Nanobody mutations against a PqqD family protein

The target is a PqqD family protein from Burkholderia sp. JP2-270: MVKDDILLRNYSTNMAIQLDPQRRRVWELLDGAHTQTQIAEKLRLDEEFGLGAAEIADLIATLEINGFLIRA

Our starting nanobody, numbered sequentially along the chain: QVQLVESGGRLVQTGGSLRLSCAASGDTSRIALMGWFRQAPGKEREFVAAINWSGDITYYADSVAGRFTISRDNAKNTVALQMNSLKPEDTAIYYCAASLTDRVGSRPHYWGQGTQVTVSS

Predicted structure:
């Protein structure tokens, strides 16, 4: 595992997804209390954050399609 | 339309390491994922690892997470699988695979011919 990456597990599929540090930061804000727009705005204030709104949306879609994120 | 060619399979001892490579050629413009499946004798093909086209997201079967690392080469049409801490149960034919969707659980659209990995006790 690369330093500062995160490994997420889906026990229904016995699969793990590894996210780089930028995508890990988005994952940590997917707590049910933030919209995609709020996540993008919050992280845009950080000079070291390098993902745009489209990359955040793509990550969220990827997490949903592969069973790592369930929307209510 | 896509050709996948694996290389690097061989015999190694338990605890050893091995690096597999897969080169893609042809019309690769629609590939969303590249990765590896494996098939042991008498078993069904099972997912091992995948990487998205940009190289930013990687996926692993739980049985290999932490031991195997998938990566892309600078050419973008080549992926590698670094296999560490190999166990006899990792013995299988390893197939490179490519998918036109980001859904890892669906059947890949293209397959390579396979490369044999054998891990001895």
């Amino acid at each position: 595992m690369v330093k500062d990456d995160i490994l997420l597990r889906n026990y229904s599929t016995n699969m793990a997804i590894q996210l780089d540090p930028q995508r890990r930061r988005v994952w940590e804000l997917l707590d049910g209390a933030h919209t995609q727009t709020q996540i993008a705005e919050k992280l845009r204030l950080d000079e070291e954050f390098g993902l745009g709104a489209a990359e955040i949306a793509d990550l969220i879609a990827t997490l949903e399609i592969n069973g790592f994120l369930i929307r209510a | 339309q896509v050709q996948l060619v694996e290389s690097g399979g061989r015999l190694v001892q338990t605890g050893g390491s091995l690096r597999l490579s897969c080169a893609a050629s042809g019309d690769t413009s629609r590939i969303a994922l590249m990765g590896w499946f494996r098939q042991a004798p008498g078993k069904e093909r099972e997912f091992v690892a995948a990487i998205n086209w940009s190289g930013d997201i990687t996926y692993y079967a739980d049985s290999v997470a932490g031991r195997f690392t998938i990566s892309r080469d600078n050419a973008k049409n080549t992926v590698a699988l670094q296999m560490n801490s190999l166990k006899p149960e990792d013995t299988a034919i390893y197939y490179c695979a490519a998918s036109l969707t980001d859904r890892v659980g669906s059947r890949p659209h293209y397959w390579g011919q396979g490369t044999q990995v054998t891990v001895s006790s």

All the structures and binding effects we discuss are computed; none has been measured.

Design 1. We begin with D56→Y + R103→Q, and predicted affinity is lower than for the starting nanobody, our first reference. Originally, D56 in CDR2 forms a salt bridge with target R23, while R103 in CDR3 packs against target I65 and hydrogen-bonds to its backbone. The mutant has no reliable pose, so we cannot tell which change matters.

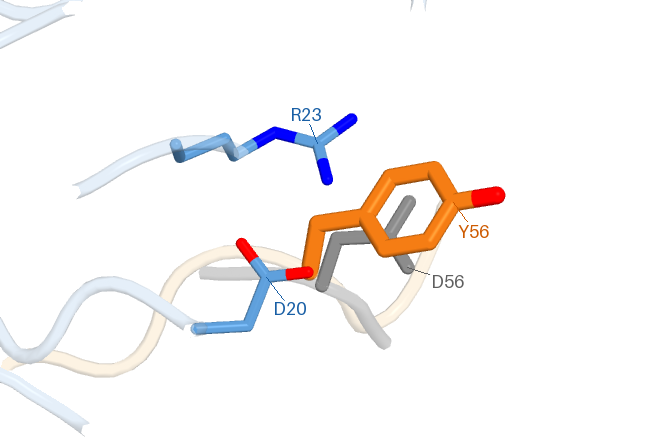
D56→Y laid onto the earlier pose near target D20 and R23, with the old side chain gray, the new one orange and target residues blue. Each close-up shows one of several predicted models, with close polar atoms joined by dashes; the description keeps to bonds found in a majority of the models.

Design 2. With D56→G + I57→T + Y59→L + R103→K, we expect a much weaker binder. In the reference, CDR2 residue I57 rests on target I17 and R23, and its neighbor Y59 on target M15 and I17. Shrinking both may remove useful hydrophobic surface, though the new pose is too uncertain to check.

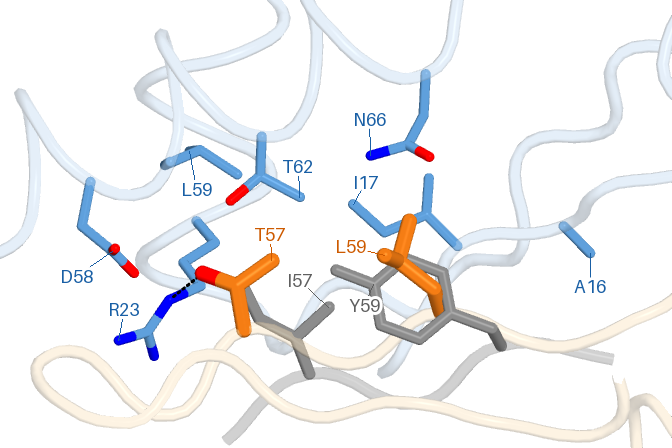
Y59→L and I57→T near target I17, R23, T62 and N66.

Design 3. I57→Q + R103→E is expected to reduce affinity sharply. Again, no dependable pose emerges. Both mutations put polar ends near hydrophobic target residues, I17 and I65, which is plausibly a poor match.

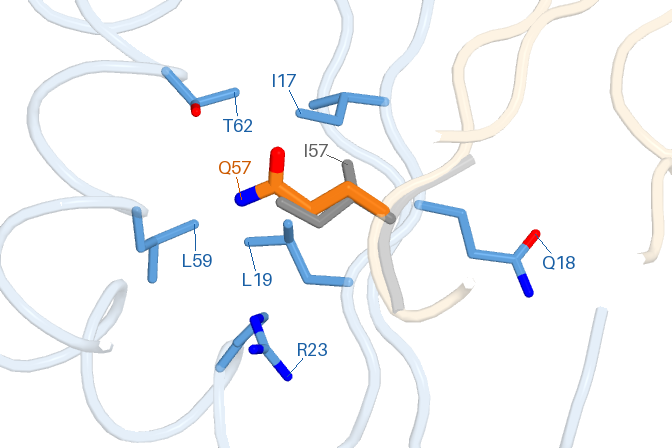
I57→Q laid onto the earlier pose, near target I17, L19 and R23.

Design 4. D56→E + I57→W is predicted to be deleterious. Glutamate keeps the negative charge that pairs with target R23, while tryptophan is far bulkier than isoleucine. Crowding is possible, but the model cannot place this binder with confidence.

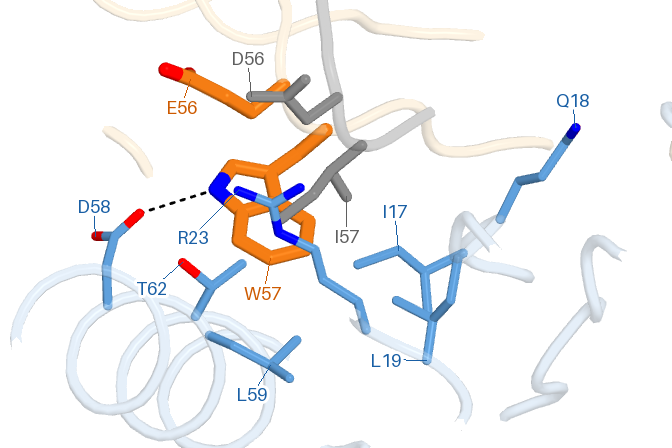
I57→W and D56→E near target I17, L19 and R23.

Design 5. For T58→K + D102→I, predicted affinity is higher. K58 in CDR2 keeps the backbone hydrogen bond to Q18, on a target strand, and adds packing against it. In CDR3, I102 keeps the backbone bond to target N66 and now covers T62 and I65 on the same helix, a surface that should suit a hydrocarbon better than a carboxylate. Either gain could be responsible. This becomes the reference.

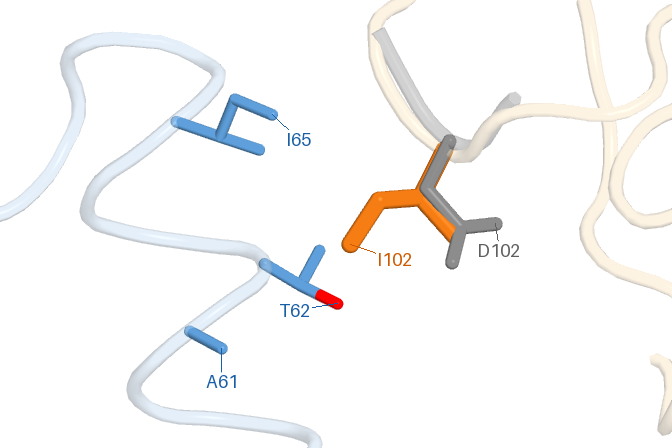
D102→I beside target A61, T62 and I65.

Design 6. D56→F + R103→Y is expected to enhance affinity. F56 gives up the salt bridge but packs against target D20 and R23. Y103 loses the hydrogen bond to target I65 while still leaning on it. Together, two aromatic rings apparently more than compensate for the lost polar contacts. We carry both forward in a new reference.

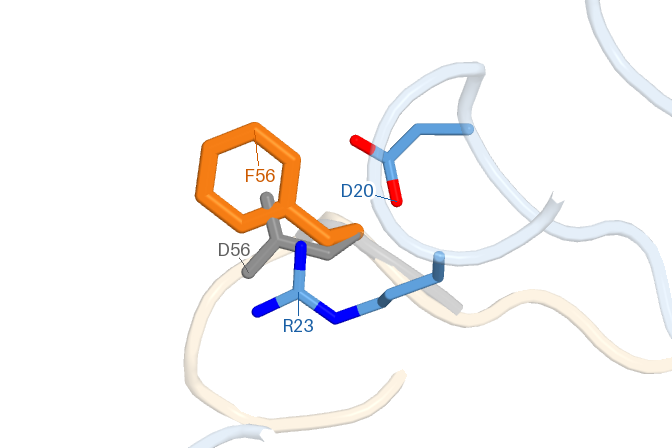
D56→F beside target D20 and R23.

Design 7. Next, F56→P + K58→S + Y59→L + Y103→F is expected to be a weaker binder. P56 reaches target R23 but not D20, and the binder's L59 trades target M15 for N66. S58 preserves the backbone bond, and F103 still meets target I65. Thinner packing along CDR2 may be the cost, since the binder also loses contacts with target Q18 and L19.

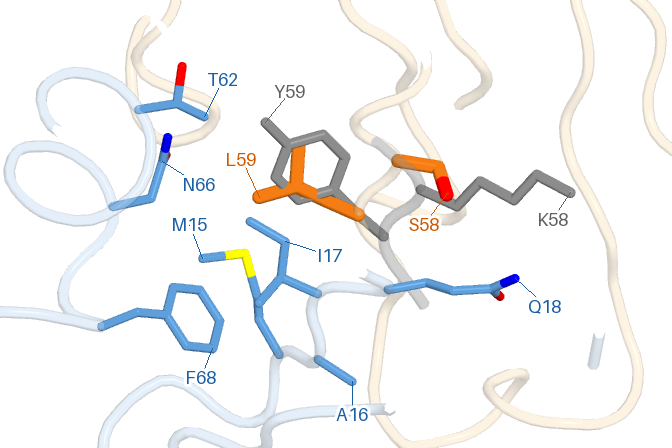
Y59→L and K58→S near target M15, I17, Q18 and N66.

Design 8. G105→R + H109→N, both in CDR3, is predicted to be neutral. Glycine only grazes target N66, whereas arginine lies against target T13 and M15. Position 109 makes no lasting contact either way. The extra packing brings no evident benefit, and we keep the reference.

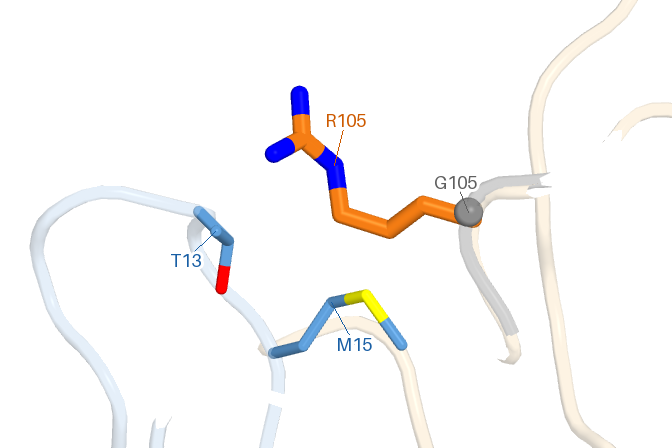
G105→R beside target T13 and M15.

Design 9. Predicted affinity is lower with F56→T + Y59→F + I102→G + V104→I. T56 loses target D20, and G102 keeps its backbone bond but has no side chain to cover target T62 and I65. F59 packs on target I17 and N66, while I104 in CDR3 retains valine's contacts with target M15 and N66. The lost packing is a likely cause.

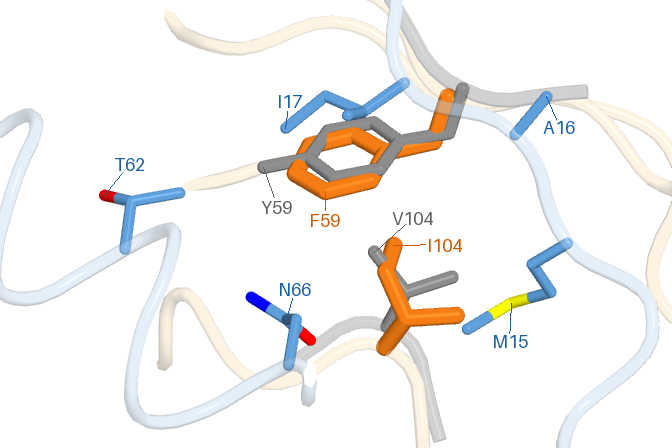
Y59→F and V104→I near target M15, I17 and N66.

Design 10. A32→S + N52→D + G105→R + S106→A is expected to be a stronger binder. R105 again meets target T13 and M15, and the binder's unchanged Y59 now packs against and hydrogen-bonds to target N66. The other mutations, one in each CDR, make no persistent target contact. Since R105 brings no predicted gain in design 8, they may help indirectly, perhaps by adjusting the loops. All four enter the reference.

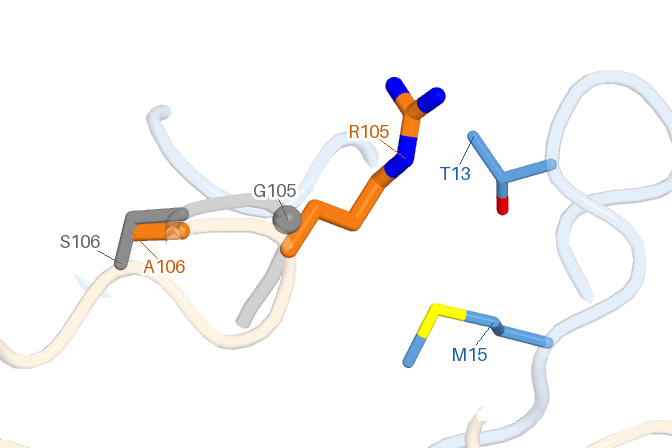
G105→R and S106→A near target T13 and M15.

Design 11. F56→N + Y59→M + Y103→I + R105→N is predicted to be strongly deleterious. N56 loses target D20. M59 adds packing on target T62 but lacks the hydroxyl to bond with N66. I103 stays on target I65, while N105 leaves M15 and only brushes T13. The binder's I57 also slips off target L19 and R23, so the damage may be spread across both loops.

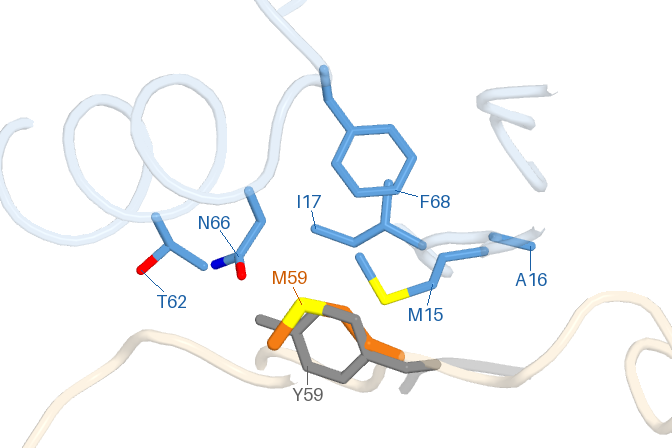
Y59→M among target M15, I17, T62 and N66.

Design 12. We expect I57→L + I102→G + Y103→R + R105→W to reduce affinity. Although leucine is an isomer of isoleucine, L57 exchanges target I17, L19 and R23 for T62, suggesting that shape matters here. G102 again sheds its helix packing, and R103 stays against target I65. W105 trades target T13 and M15 for a hydrogen bond to the I65 backbone, which apparently cannot offset these losses.

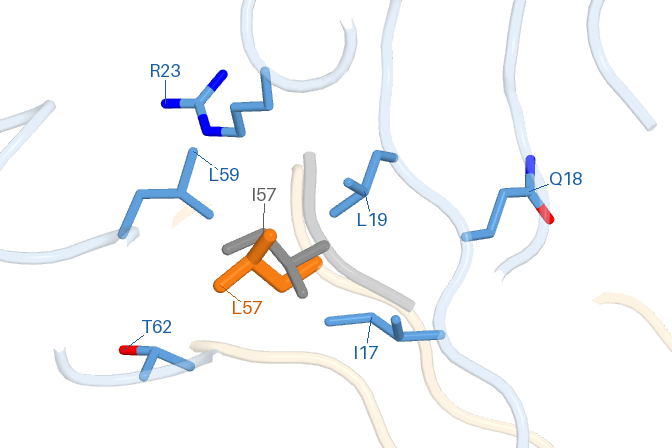
I57→L near target I17, L19, R23 and T62.

Design 13. With W53→G + H109→N, predicted affinity is essentially unchanged. Neither position has a steady target contact before or after, which probably explains why CDR2 can lose a whole tryptophan side chain. The reference stays.

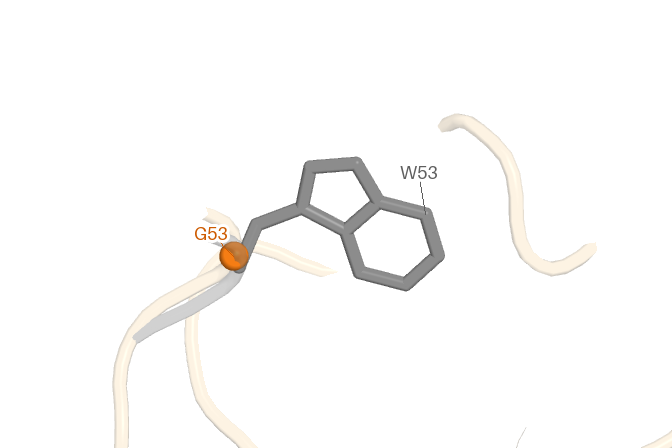
W53→G, with no target residue close enough to draw.

Design 14. F56→V + V104→L is expected to give a weaker binder. Both new residues keep their predecessors' partners: target D20 and R23 for V56, target M15 and N66 for L104. Elsewhere, the binder's Y59 loses target N66, and its framework residue D62 loses target M15. A changed side-chain size may be disturbing neighboring contacts.

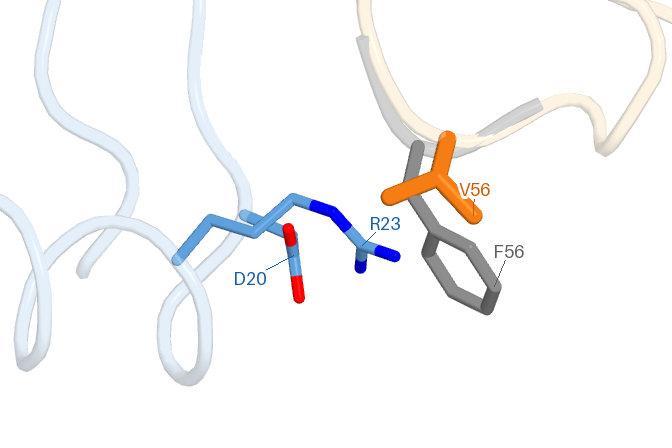
F56→V beside target D20 and R23.

Design 15. T101→S + H109→N is predicted to be neutral. Old and new residues at these CDR3 positions make no sustained contact with the target, so there seems little to gain or lose. We retain the reference.

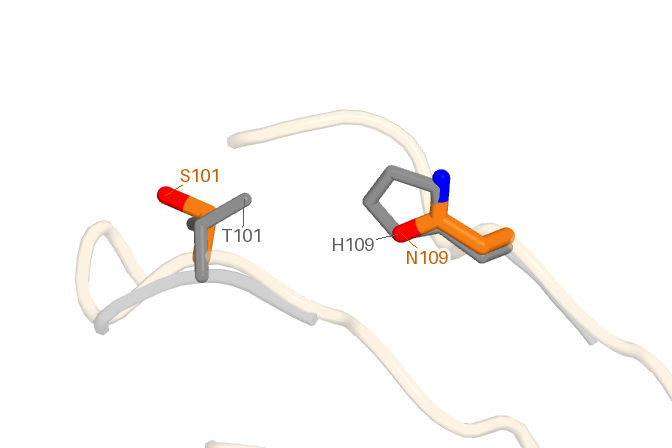
T101→S and H109→N, with no target residue near enough to show.

Design 16. For Y59→W + R105→K, predicted affinity is far lower. W59 packs on target I17 and T62 but loses the hydrogen bond and packing with N66. K105 keeps the charge and target M15, yet misses T13. The binder's I102 also leaves target I65, so the larger ring may be displacing CDR3, although lysine could share the blame.

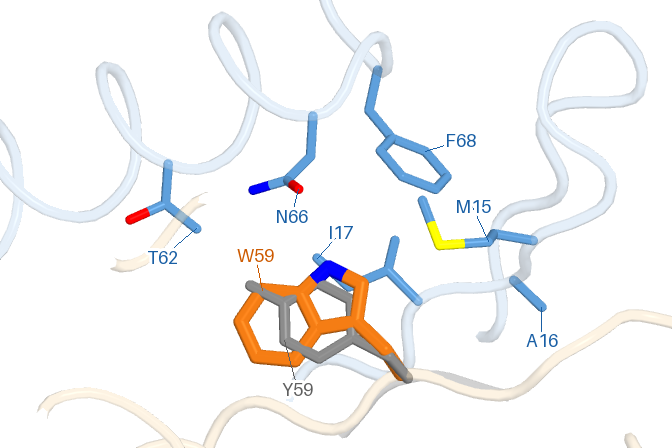
Y59→W among target I17, T62 and N66.

Design 17. W53→G + T101→S is expected to leave affinity about the same. Both mutations have appeared in neutral designs, and neither position engages the target here. The reference is unchanged.

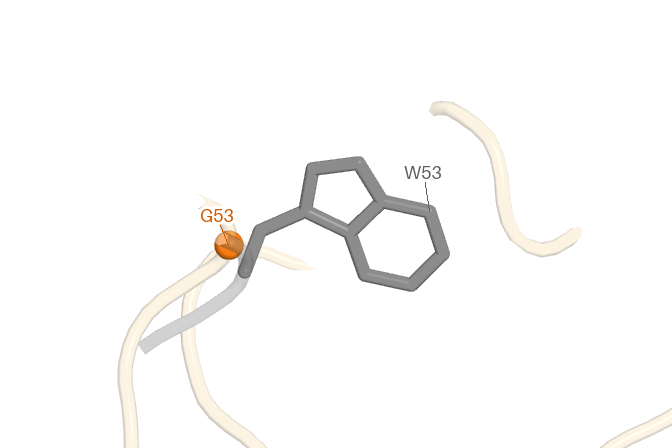
W53→G, without any target residue in drawing range.

Design 18. I57→F + Y59→W + Y103→L + R105→N is expected to be a much weaker binder. The replaced residues cover target I17, L19, R23, N66, I65, T13 and M15, much of the site. Two enlarged CDR2 side chains may not fit, but without a trustworthy pose that remains a guess.

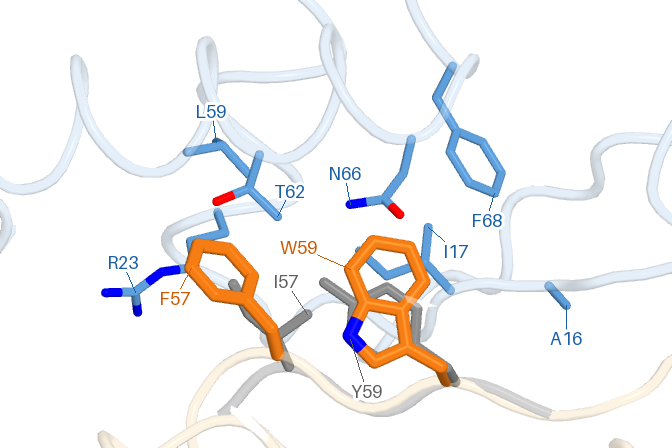
I57→F and Y59→W near target I17, R23, T62 and N66.

Design 19. K58→Y + R105→P is expected to reduce affinity greatly. Y58 preserves both the backbone bond and packing with target Q18. P105 loses target T13 and M15 and only skims N66, while the binder's Y59 loses N66 and its I57 loses L19. Proline may constrain CDR3 unfavorably, but we cannot separate the two mutations.

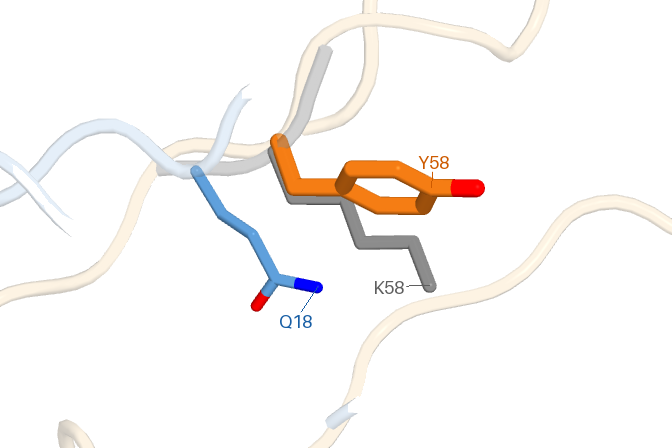
K58→Y beside target Q18.

The best overall is design 10, combining A32→S + N52→D + D56→F + T58→K + D102→I + R103→Y + G105→R + S106→A. Its predicted affinity is far higher than the starting nanobody's, with moderate confidence in the modelled interface.

Its sequence is: QVQLVESGGRLVQTGGSLRLSCAASGDTSRISLMGWFRQAPGKEREFVAAIDWSGFIKYYADSVAGRFTISRDNAKNTVALQMNSLKPEDTAIYYCAASLTIYVRARPHYWGQGTQVTVSS

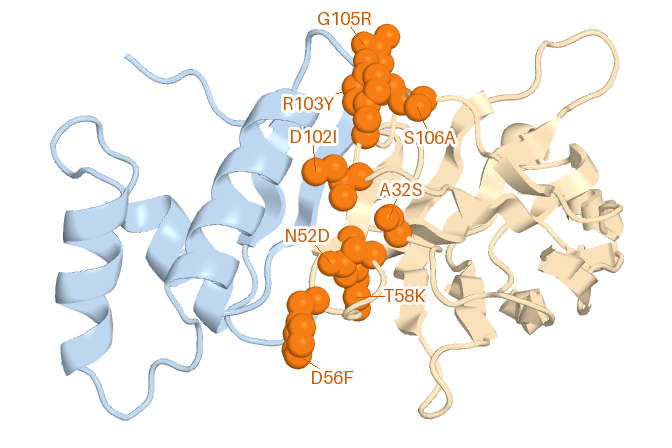
The final complex, with the target pale blue, the binder pale orange and side chains that differ from the start as orange spheres.

So what does this target want? The predictions favor a binder that pairs with its strand and packs against the adjoining helix. Backbone hydrogen bonds join binder K58, Y60 and D62 to target Q18, A16 and N14. In the framework, which we never mutate, D62 also forms a salt bridge with target R9, and F47 covers target M15.

In CDR2, the predictions favor phenylalanine at 56 against target D20 and R23, isoleucine at 57 against I17, L19 and R23, lysine at 58 along Q18, and tyrosine at 59 to cover I17 and bond with N66. In CDR3, they favor hydrophobic I102 and aromatic Y103 on target I65, compact V104 beside M15 and N66, and, less certainly, R105 across T13 and M15. Binder positions 53, 101 and 109 appear tolerant.

Because mutations always come in groups, each preference is an inference. Still, the predictions argue against small side chains at 56, glycine at 102, proline at 105 and, most consistently, replacing the binder's I57 or Y59: every design that does so has lower predicted affinity.